The target was a DUF3945 domain-containing protein from Flavobacterium.

Target sequence: MNENNFQYLRDQLLYTGFGEALELELKEKLKQGAPSFTLYHETYPEDRVARATLTFNKAKDSDMYFFNSYKVEMQKENISDSLTHTFYIGKSGNITLKEAQNLLMGRAINKDLHTREGHSFNGWVQMDFKQTDERGNFKLQLYHENYGYNLQGTLAKYPIKELQNETLSENLLRSLKKGNLQSVVFLKDGKEDRFYIMASPQFKTIEIYDSDFKKRDNRQFKDIKQLDVEYDVVGESKKKALHEDRNQPEKPKQAKARTNNRSNKL

Starting nanobody, numbered sequentially rather than by an antibody scheme: EVQLVESGGGLVQAGGSLRLSCAASGFIFSISAMGWYRQAPGKQRVVVASINKNGDTKYPDSVKGRFTISRDNAKNTVYLQMNSLKPEDTAVYYCAKIFLGAPIRVHWGQGTQVTVSS

The two are predicted to dock like this:
Amino acid sequence: MNENNFQYLRDQLLYTGFGEALELELKEKLKQGAPSFTLYHETYPEDRVARATLTFNKAKDSDMYFFNSYKVEMQKENISDSLTHTFYIGKSGNITLKEAQNLLMGRAINKDLHTREGHSFNGWVQMDFKQTDERGNFKLQLYHENYGYNLQGTLAKYPIKELQNETLSENLLRSLKKGNLQSVVFLKDGKEDRFYIMASPQFKTIEIYDSDFKKRDNRQFKDIKQLDVEYDVVGESKKKALHEDRNQPEKPKQAKARTNNRSNKL
Amino acid sequence: EVQLVESGGGLVQAGGSLRLSCAASGFIFSISAMGWYRQAPGKQRVVVASINKNGDTKYPDSVKGRFTISRDNAKNTVYLQMNSLKPEDTAVYYCAKIFLGAPIRVHWGQGTQVTVSS
Repeated sequence: MNENNFQYLRDQLLYTGFGEALELELKEKLKQGAPSFTLYHETYPEDRVARATLTFNKAKDSDMYFFNSYKVEMQKENISDSLTHTFYIGKSGNITLKEAQNLLMGRAINKDLHTREGHSFNGWVQMDFKQTDERGNFKLQLYHENYGYNLQGTLAKYPIKELQNETLSENLLRSLKKGNLQSVVFLKDGKEDRFYIMASPQFKTIEIYDSDFKKRDNRQFKDIKQLDVEYDVVGESKKKALHEDRNQPEKPKQAKARTNNRSNKL
Repeated sequence: EVQLVESGGGLVQAGGSLRLSCAASGFIFSISAMGWYRQAPGKQRVVVASINKNGDTKYPDSVKGRFTISRDNAKNTVYLQMNSLKPEDTAVYYCAKIFLGAPIRVHWGQGTQVTVSS
């Protein structure tokens, strides 16, 4: 067993969102020296069972292993139905387990992506459950950075208390970019009420749910006048431009970028 | 498919008690958060109790101390014990399962009528 290889793979498991639970089994499997092995991980995201099968392969003519992929099987609302997708691990931009679970729940995530030519760009991705590739993976709907969805600017249209604190604002943005449903406090008419929000790139907005998980009409919360563009005497804008909330979906480009770039054949 | 079947409703005098039951099927009950809602005539449907997979409960102030939600994972059943009933508790009571995907979806039972006479 190569000790540096173990430490690298242990850190990959941590940063991919599998925590420390698999560390001992990883070490045992590496010591066995098989050409390939799997690890299993079960979680219960938001009232569902999600089972991950992690695949590790030995590099050709080497004692080094690499983390090739993890396959997630997540139960749908009906216990007899499931969705399955394999996420490949590369050097950067890997989809974490939480992001994978959010994608399989129909949510959108934000990632730095690469074209086939290797150019970096930022975008939102969401699974298209109506289309699969030849390997049985769902195709990804891509909302390219020029699509015009700005999460930070969208959130600024709403009286969200967390946006008044830099640390809380950064944490909220980070969490929504991972596809999470987030609890926030709205400050409206001198009252504080708790709501749940998630990013909605397809409609260039956010979805808002009350404490009883009833979906709310976004128009009842917006204070557009506070978001108007403002010019100082030197002619420079001090505030983000005011934008009408868009509820009409735009057709996204089909995703062409992969979240990993491993050439991992045995 | 997802099915929720409520029972135990009826007519009761003010100050009395009722115990509602909800038999659940079609999803994994033991890891699911469950809720009870009610709808009085002409009013919106509102939550009156919730319970998560760990047994943690929440109640609005209007029923706190009088209503108790519980679950039996072996029977796939959630209960609502209602004590010290008041005429304002008169409503159709619904069992609910909430799926927190995109979009969030709520599955309802058919409801059971509770009528509290003065």

All structures and changes in binding described here were predicted, and none was measured.

The first design introduced p.Gly101Pro into the binder's CDR3, where glycine had only grazed target Arg48, Met105, Arg107 and Met198. In simulations of the complex, it bound far less favorably than its parent, the starting nanobody, which was retained. No reliable pose emerged; proline may have restricted the loop's backbone unsuitably.

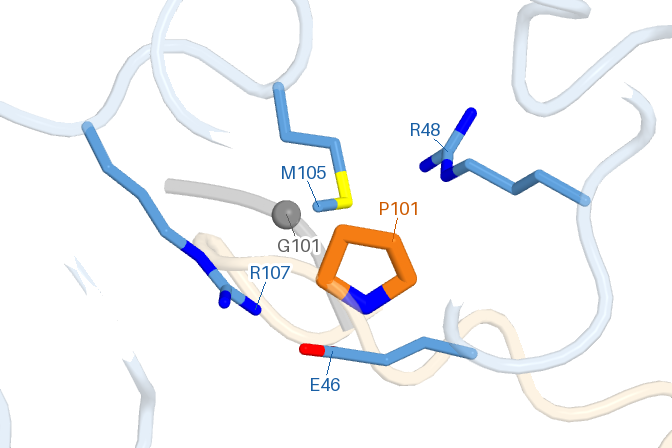
The p.Gly101Pro site, with the old residue in gray, the new in orange, and target Glu46, Arg48, Met105 and Arg107 in blue. These views use one predicted model apiece and draw its polar contacts as dashes; the text follows the consensus of the predictions, so the two can differ.

The next design combined p.Phe27Tyr/p.Ile104Leu/p.Arg105Tyr. Binder Phe27 had brushed target Glu77 and Ile79, Ile104 had nestled among target Leu181, Met198, Tyr209 and Phe213, and Arg105 had formed a salt bridge with target Glu77. The combination was predicted to hurt binding severely and was dropped. It could not be placed confidently, perhaps through altered hydrophobic fit or loss of the charge pair, although no mutation could be blamed individually.

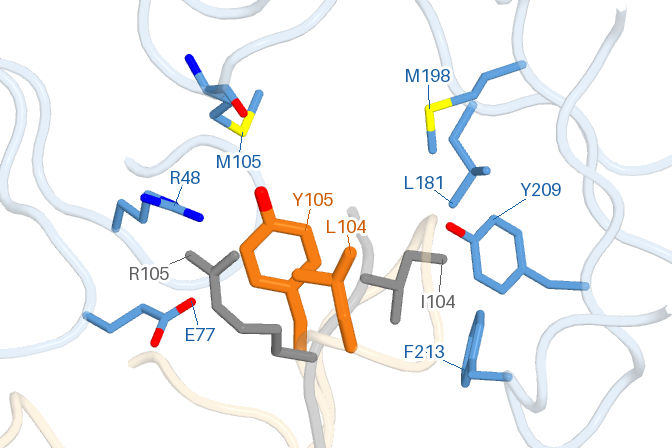
The p.Ile104Leu/p.Arg105Tyr mutations overlaid on the parent's pose, near target Glu77, Tyr209 and Phe213.

In p.Gly26Ser/p.Ser32His/p.Leu100Tyr, the replaced glycine had shared a backbone hydrogen bond with target Ile79, the serine had skimmed target Asp47, and the leucine had rested against target Glu46, Leu181 and Phe213. Taken together, these mutations were expected to bind the target far less tightly, and the parent stood. With no dependable pose, their effects could not be separated.

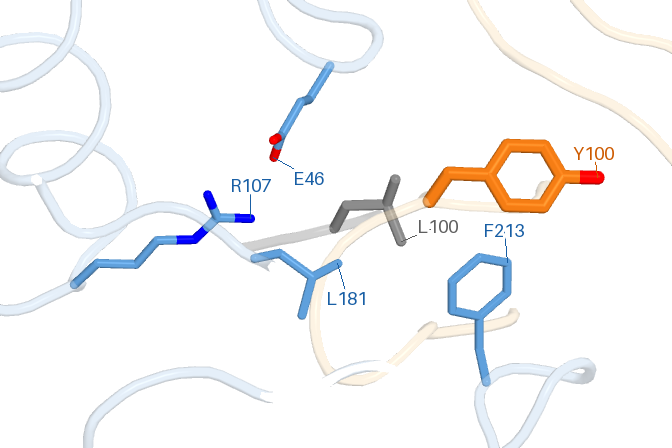
The p.Leu100Tyr mutation overlaid on the parent's pose, among target Glu46, Arg107, Leu181 and Phe213.

With p.Gly101Trp, the glycine lying loosely beside target Met105 and Arg107 was replaced again. The parent was predicted to remain by far the better binder. The variant's placement was uncertain, plausibly because an indole ring needed more room than the site offered.

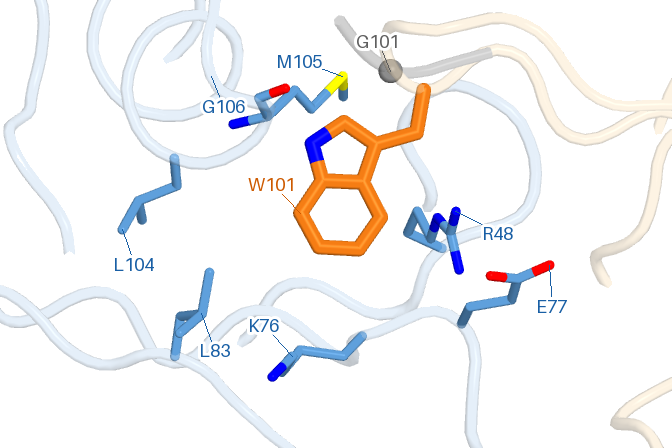
The p.Gly101Trp site, with target residues including Arg48, Glu77 and Met105.

In CDR1, p.Gly26Tyr replaced the glycine whose backbone bonded to that of target Ile79. Predicted affinity was about level, and the parent was kept. Tyrosine preserved the hydrogen bond and added no contact, suggesting that this position contributed mainly through its backbone.

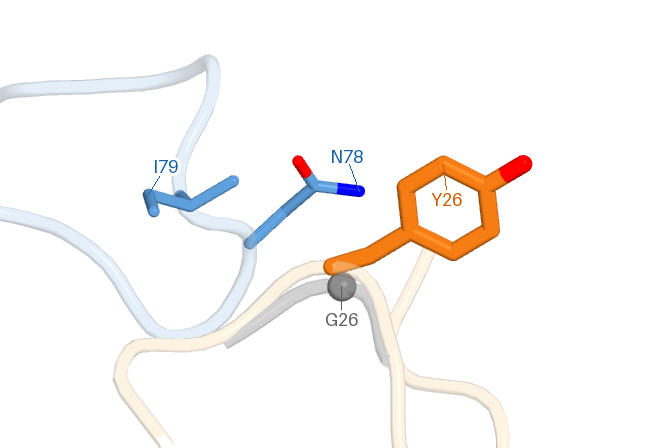
The p.Gly26Tyr site beside target Asn78 and Ile79.

The mutation p.Ile98Val shortened a CDR3 side chain that lay against target Phe213. Computed binding improved, and this design became the parent. Valine touched the same ring, so the contacts did not explain the gain.

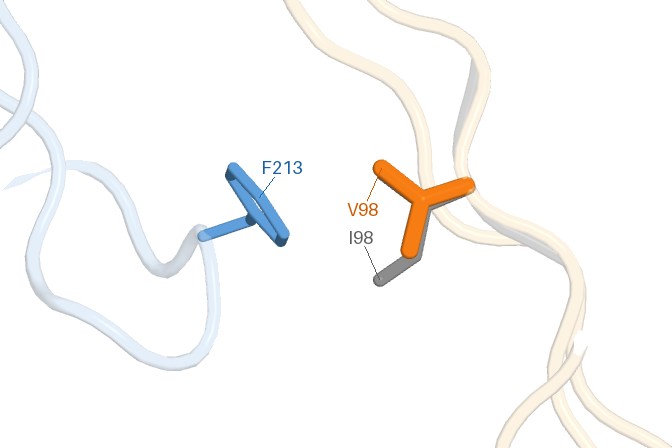
The p.Ile98Val site beside target Phe213.

The adjacent mutation p.Phe99Ser removed a binder ring that leaned on target Glu77. In the modelled complex, the variant bound less favorably than the parent and was set aside. Serine still touched Glu77, and binder Leu100 gained a backbone hydrogen bond to target Asp47. However, binder Ala33 lost its bond to that aspartate, while binder Leu100 and Arg105 lost packing against target Leu181 and Glu77, respectively. These losses may have outweighed the new bond.

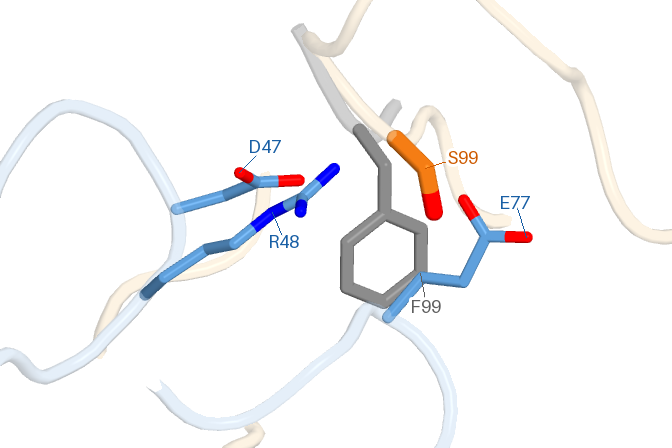
The p.Phe99Ser site with target Asp47, Arg48 and Glu77.

The design p.Ala33Phe/p.Val98Ile/p.Phe99Ser changed three binder residues: the alanine whose backbone bonded to target Asp47, the valine against target Phe213 and the phenylalanine against target Glu77. The combination was predicted to help binding and became the parent. Positions 98 and 99 kept their partners, and the new Phe33 reached target Phe213. In the binder's framework, Gln44 gained a hydrogen bond to target Lys214, and Val46 and Val47 made new contacts with target Asp212, while in CDR3 Ile104 lost its packing against target Met198. Aromatic packing plausibly contributed, but this design alone could not apportion credit.

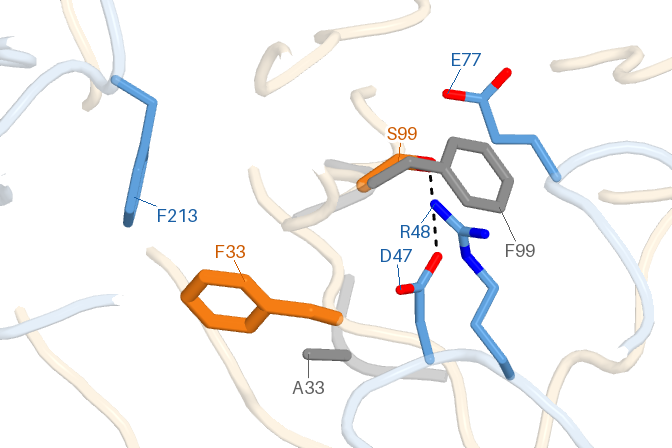
The p.Ala33Phe/p.Phe99Ser sites with target Asp47, Arg48, Glu77 and Phe213.

Next, p.Ile31Val trimmed a CDR1 residue seated against target Tyr44, Asp47 and Arg48. Taken alone, this mutation was expected to tighten binding, and it was carried forward. Valine kept those contacts and added target Val49, while binder Leu100 exchanged its contact with target Leu181 for packing and a backbone hydrogen bond with target Asp47. The smaller branched side chain may have let the loops settle closer.

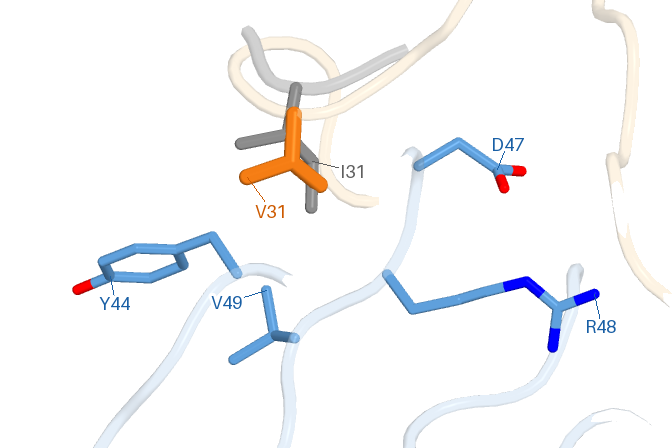
The p.Ile31Val site among target Tyr44, Asp47, Arg48 and Val49.

At the same position, p.Val31Lys put a long, positively charged side chain where valine had met target Tyr44, Asp47, Arg48 and Val49. The parent was predicted to be much the better binder and was retained. Lysine kept only the tyrosine and valine contacts. Binder Ser99 also lost hydrogen bonds to target Arg48 and Glu77, and binder Leu100 lost packing against target Asp47. Lysine's length, or repulsion from the target arginine, may have overridden any attraction to the aspartate.

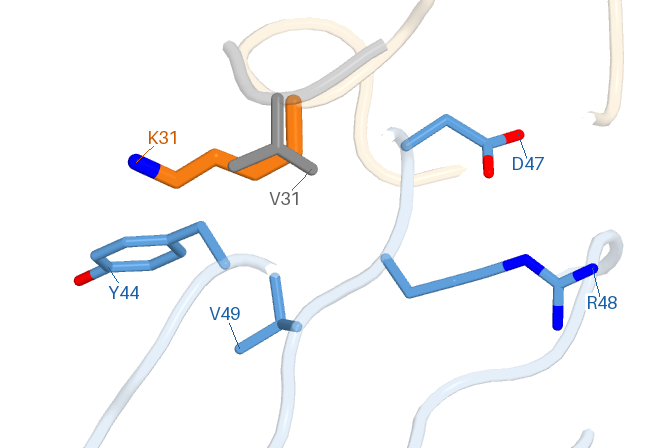
The p.Val31Lys site among target Tyr44, Asp47, Arg48 and Val49.

The mutation p.Phe33Val removed the CDR1 ring that met target Phe213. It brought a loss of predicted affinity and was not adopted. Valine merely grazed target Asp47, and binder Val46 parted from target Asp212, although binder Lys58 gained a hydrogen bond to target Tyr196. Valine was probably too short to replace the contact between the rings.

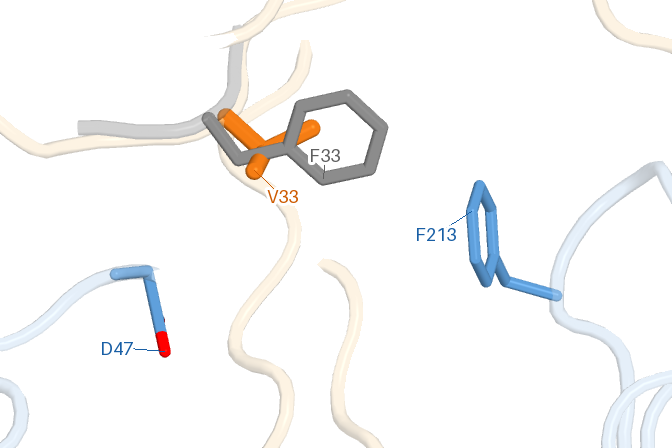
The p.Phe33Val site with target Asp47 and Phe213.

The design p.Ser32Ala/p.Lys53Arg/p.Pro103Asp spanned all three CDRs. Binder Lys53 had lain against target Tyr44 and hydrogen-bonded to the backbone of Tyr44 and Glu46. Binder Ser32 had lightly touched target Asp47, as binder Pro103 had target Glu207 and Tyr209. Computed binding weakened greatly, leaving the parent in place. No trustworthy pose was obtained; an aspartate near the target glutamate, or disruption of the lysine's bonds, were possible causes that remained unseparated.

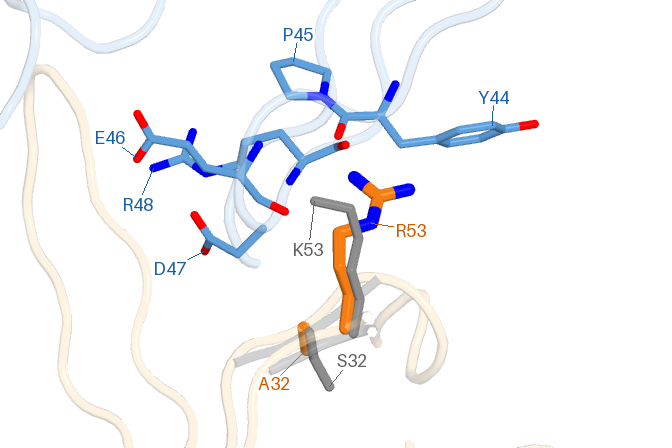
The p.Ser32Ala/p.Lys53Arg mutations overlaid on the parent's pose, beside target Tyr44 through Arg48.

With p.Phe33Ala, the binder side chain facing target Phe213 was cut back to a methyl group. In simulations, this variant bound far less favorably than the parent and was discarded. Alanine only brushed target Asp47, binder Ser99 lost its hydrogen bonds to target Arg48 and Glu77, and binder Leu100 lost packing against Asp47. Together with the valine result, this suggested that bulk at position 33 both engaged the target and supported neighboring CDR3 contacts.

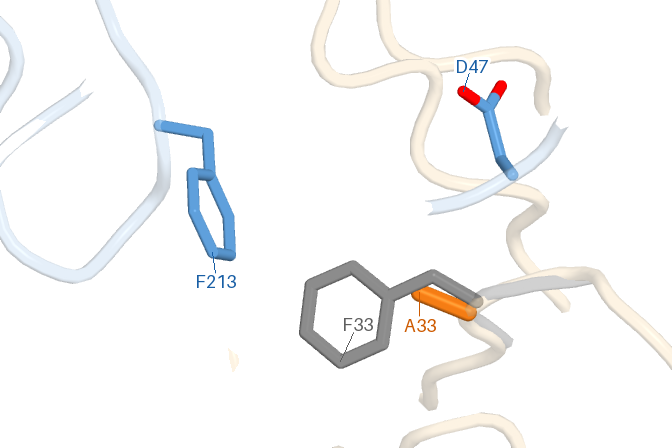
The p.Phe33Ala site with target Asp47 and Phe213.

The mutation p.Gly101Ala added a methyl group where glycine had skirted target Arg48, Met105, Arg107 and Met198. It was predicted to be roughly neutral for binding, and glycine was kept. Alanine settled against target Met105 without evident benefit. The site thus appeared to accommodate a small side chain, whereas proline and tryptophan had fared badly in an earlier parent.

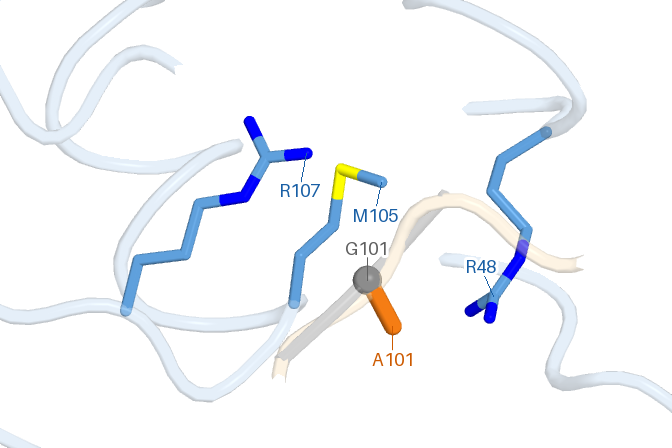
The p.Gly101Ala site with target Arg48, Met105 and Arg107.

In p.Ile28Tyr/p.Gly101Glu/p.Ala102Tyr, the same glycine changed alongside two other binder residues. Ile28 had contacted target Val49, Gln75 and Ile79, while Ala102 had fitted against target Gly106, Arg107 and Met198 and shared a backbone hydrogen bond with target Met105. Taken as a whole, the variant was expected to bind far less tightly than the parent and was rejected. It yielded no reliable pose; crowding by the larger side chains was plausible but could not be traced to any one.

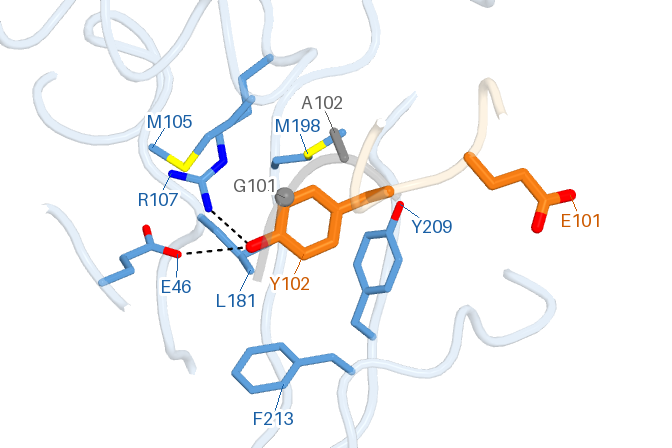
The p.Gly101Glu/p.Ala102Tyr sites, with target residues including Met105, Arg107 and Met198.

The best design overall carried p.Ile31Val/p.Ala33Phe/p.Phe99Ser, position 98 having returned to isoleucine. Its interface was modelled confidently, and its predicted binding was far better than that of the starting nanobody.

Final sequence: EVQLVESGGGLVQAGGSLRLSCAASGFIFSVSFMGWYRQAPGKQRVVVASINKNGDTKYPDSVKGRFTISRDNAKNTVYLQMNSLKPEDTAVYYCAKISLGAPIRVHWGQGTQVTVSS

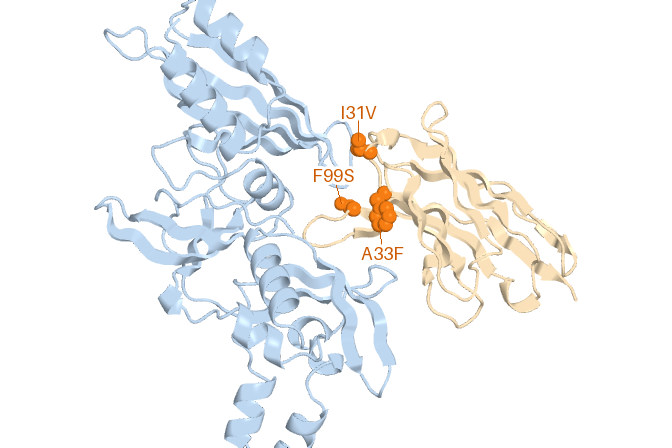
The final complex, with the target in pale blue, the binder in pale orange and the side chains from p.Ile31Val/p.Ala33Phe/p.Phe99Ser as orange spheres.

Overall, the predictions favored a binder that surrounded target Phe213 with hydrophobic side chains: an aromatic ring at position 33 and aliphatic residues at 98, 100 and 104. They also favored a compact valine at binder position 31, against target Tyr44 and Asp47 through Val49. Binder Ser99 hydrogen-bonded to target Arg48 and Glu77, but was adopted only in combination and had been unfavorable alone. Backbone hydrogen bonds from binder positions 26, 100, 102 and 104, the contacts of binder Ile28 and Lys53, and framework contacts with target Asp212 completed the interface. The predictions argued against lysine at binder position 31, smaller residues at 33, and proline or tryptophan at 101, where glycine or alanine sufficed. Combinations altering binder Lys53, Leu100, Ala102 or Ile104 also fared poorly, which suggested conserving these residues, although none was tested singly.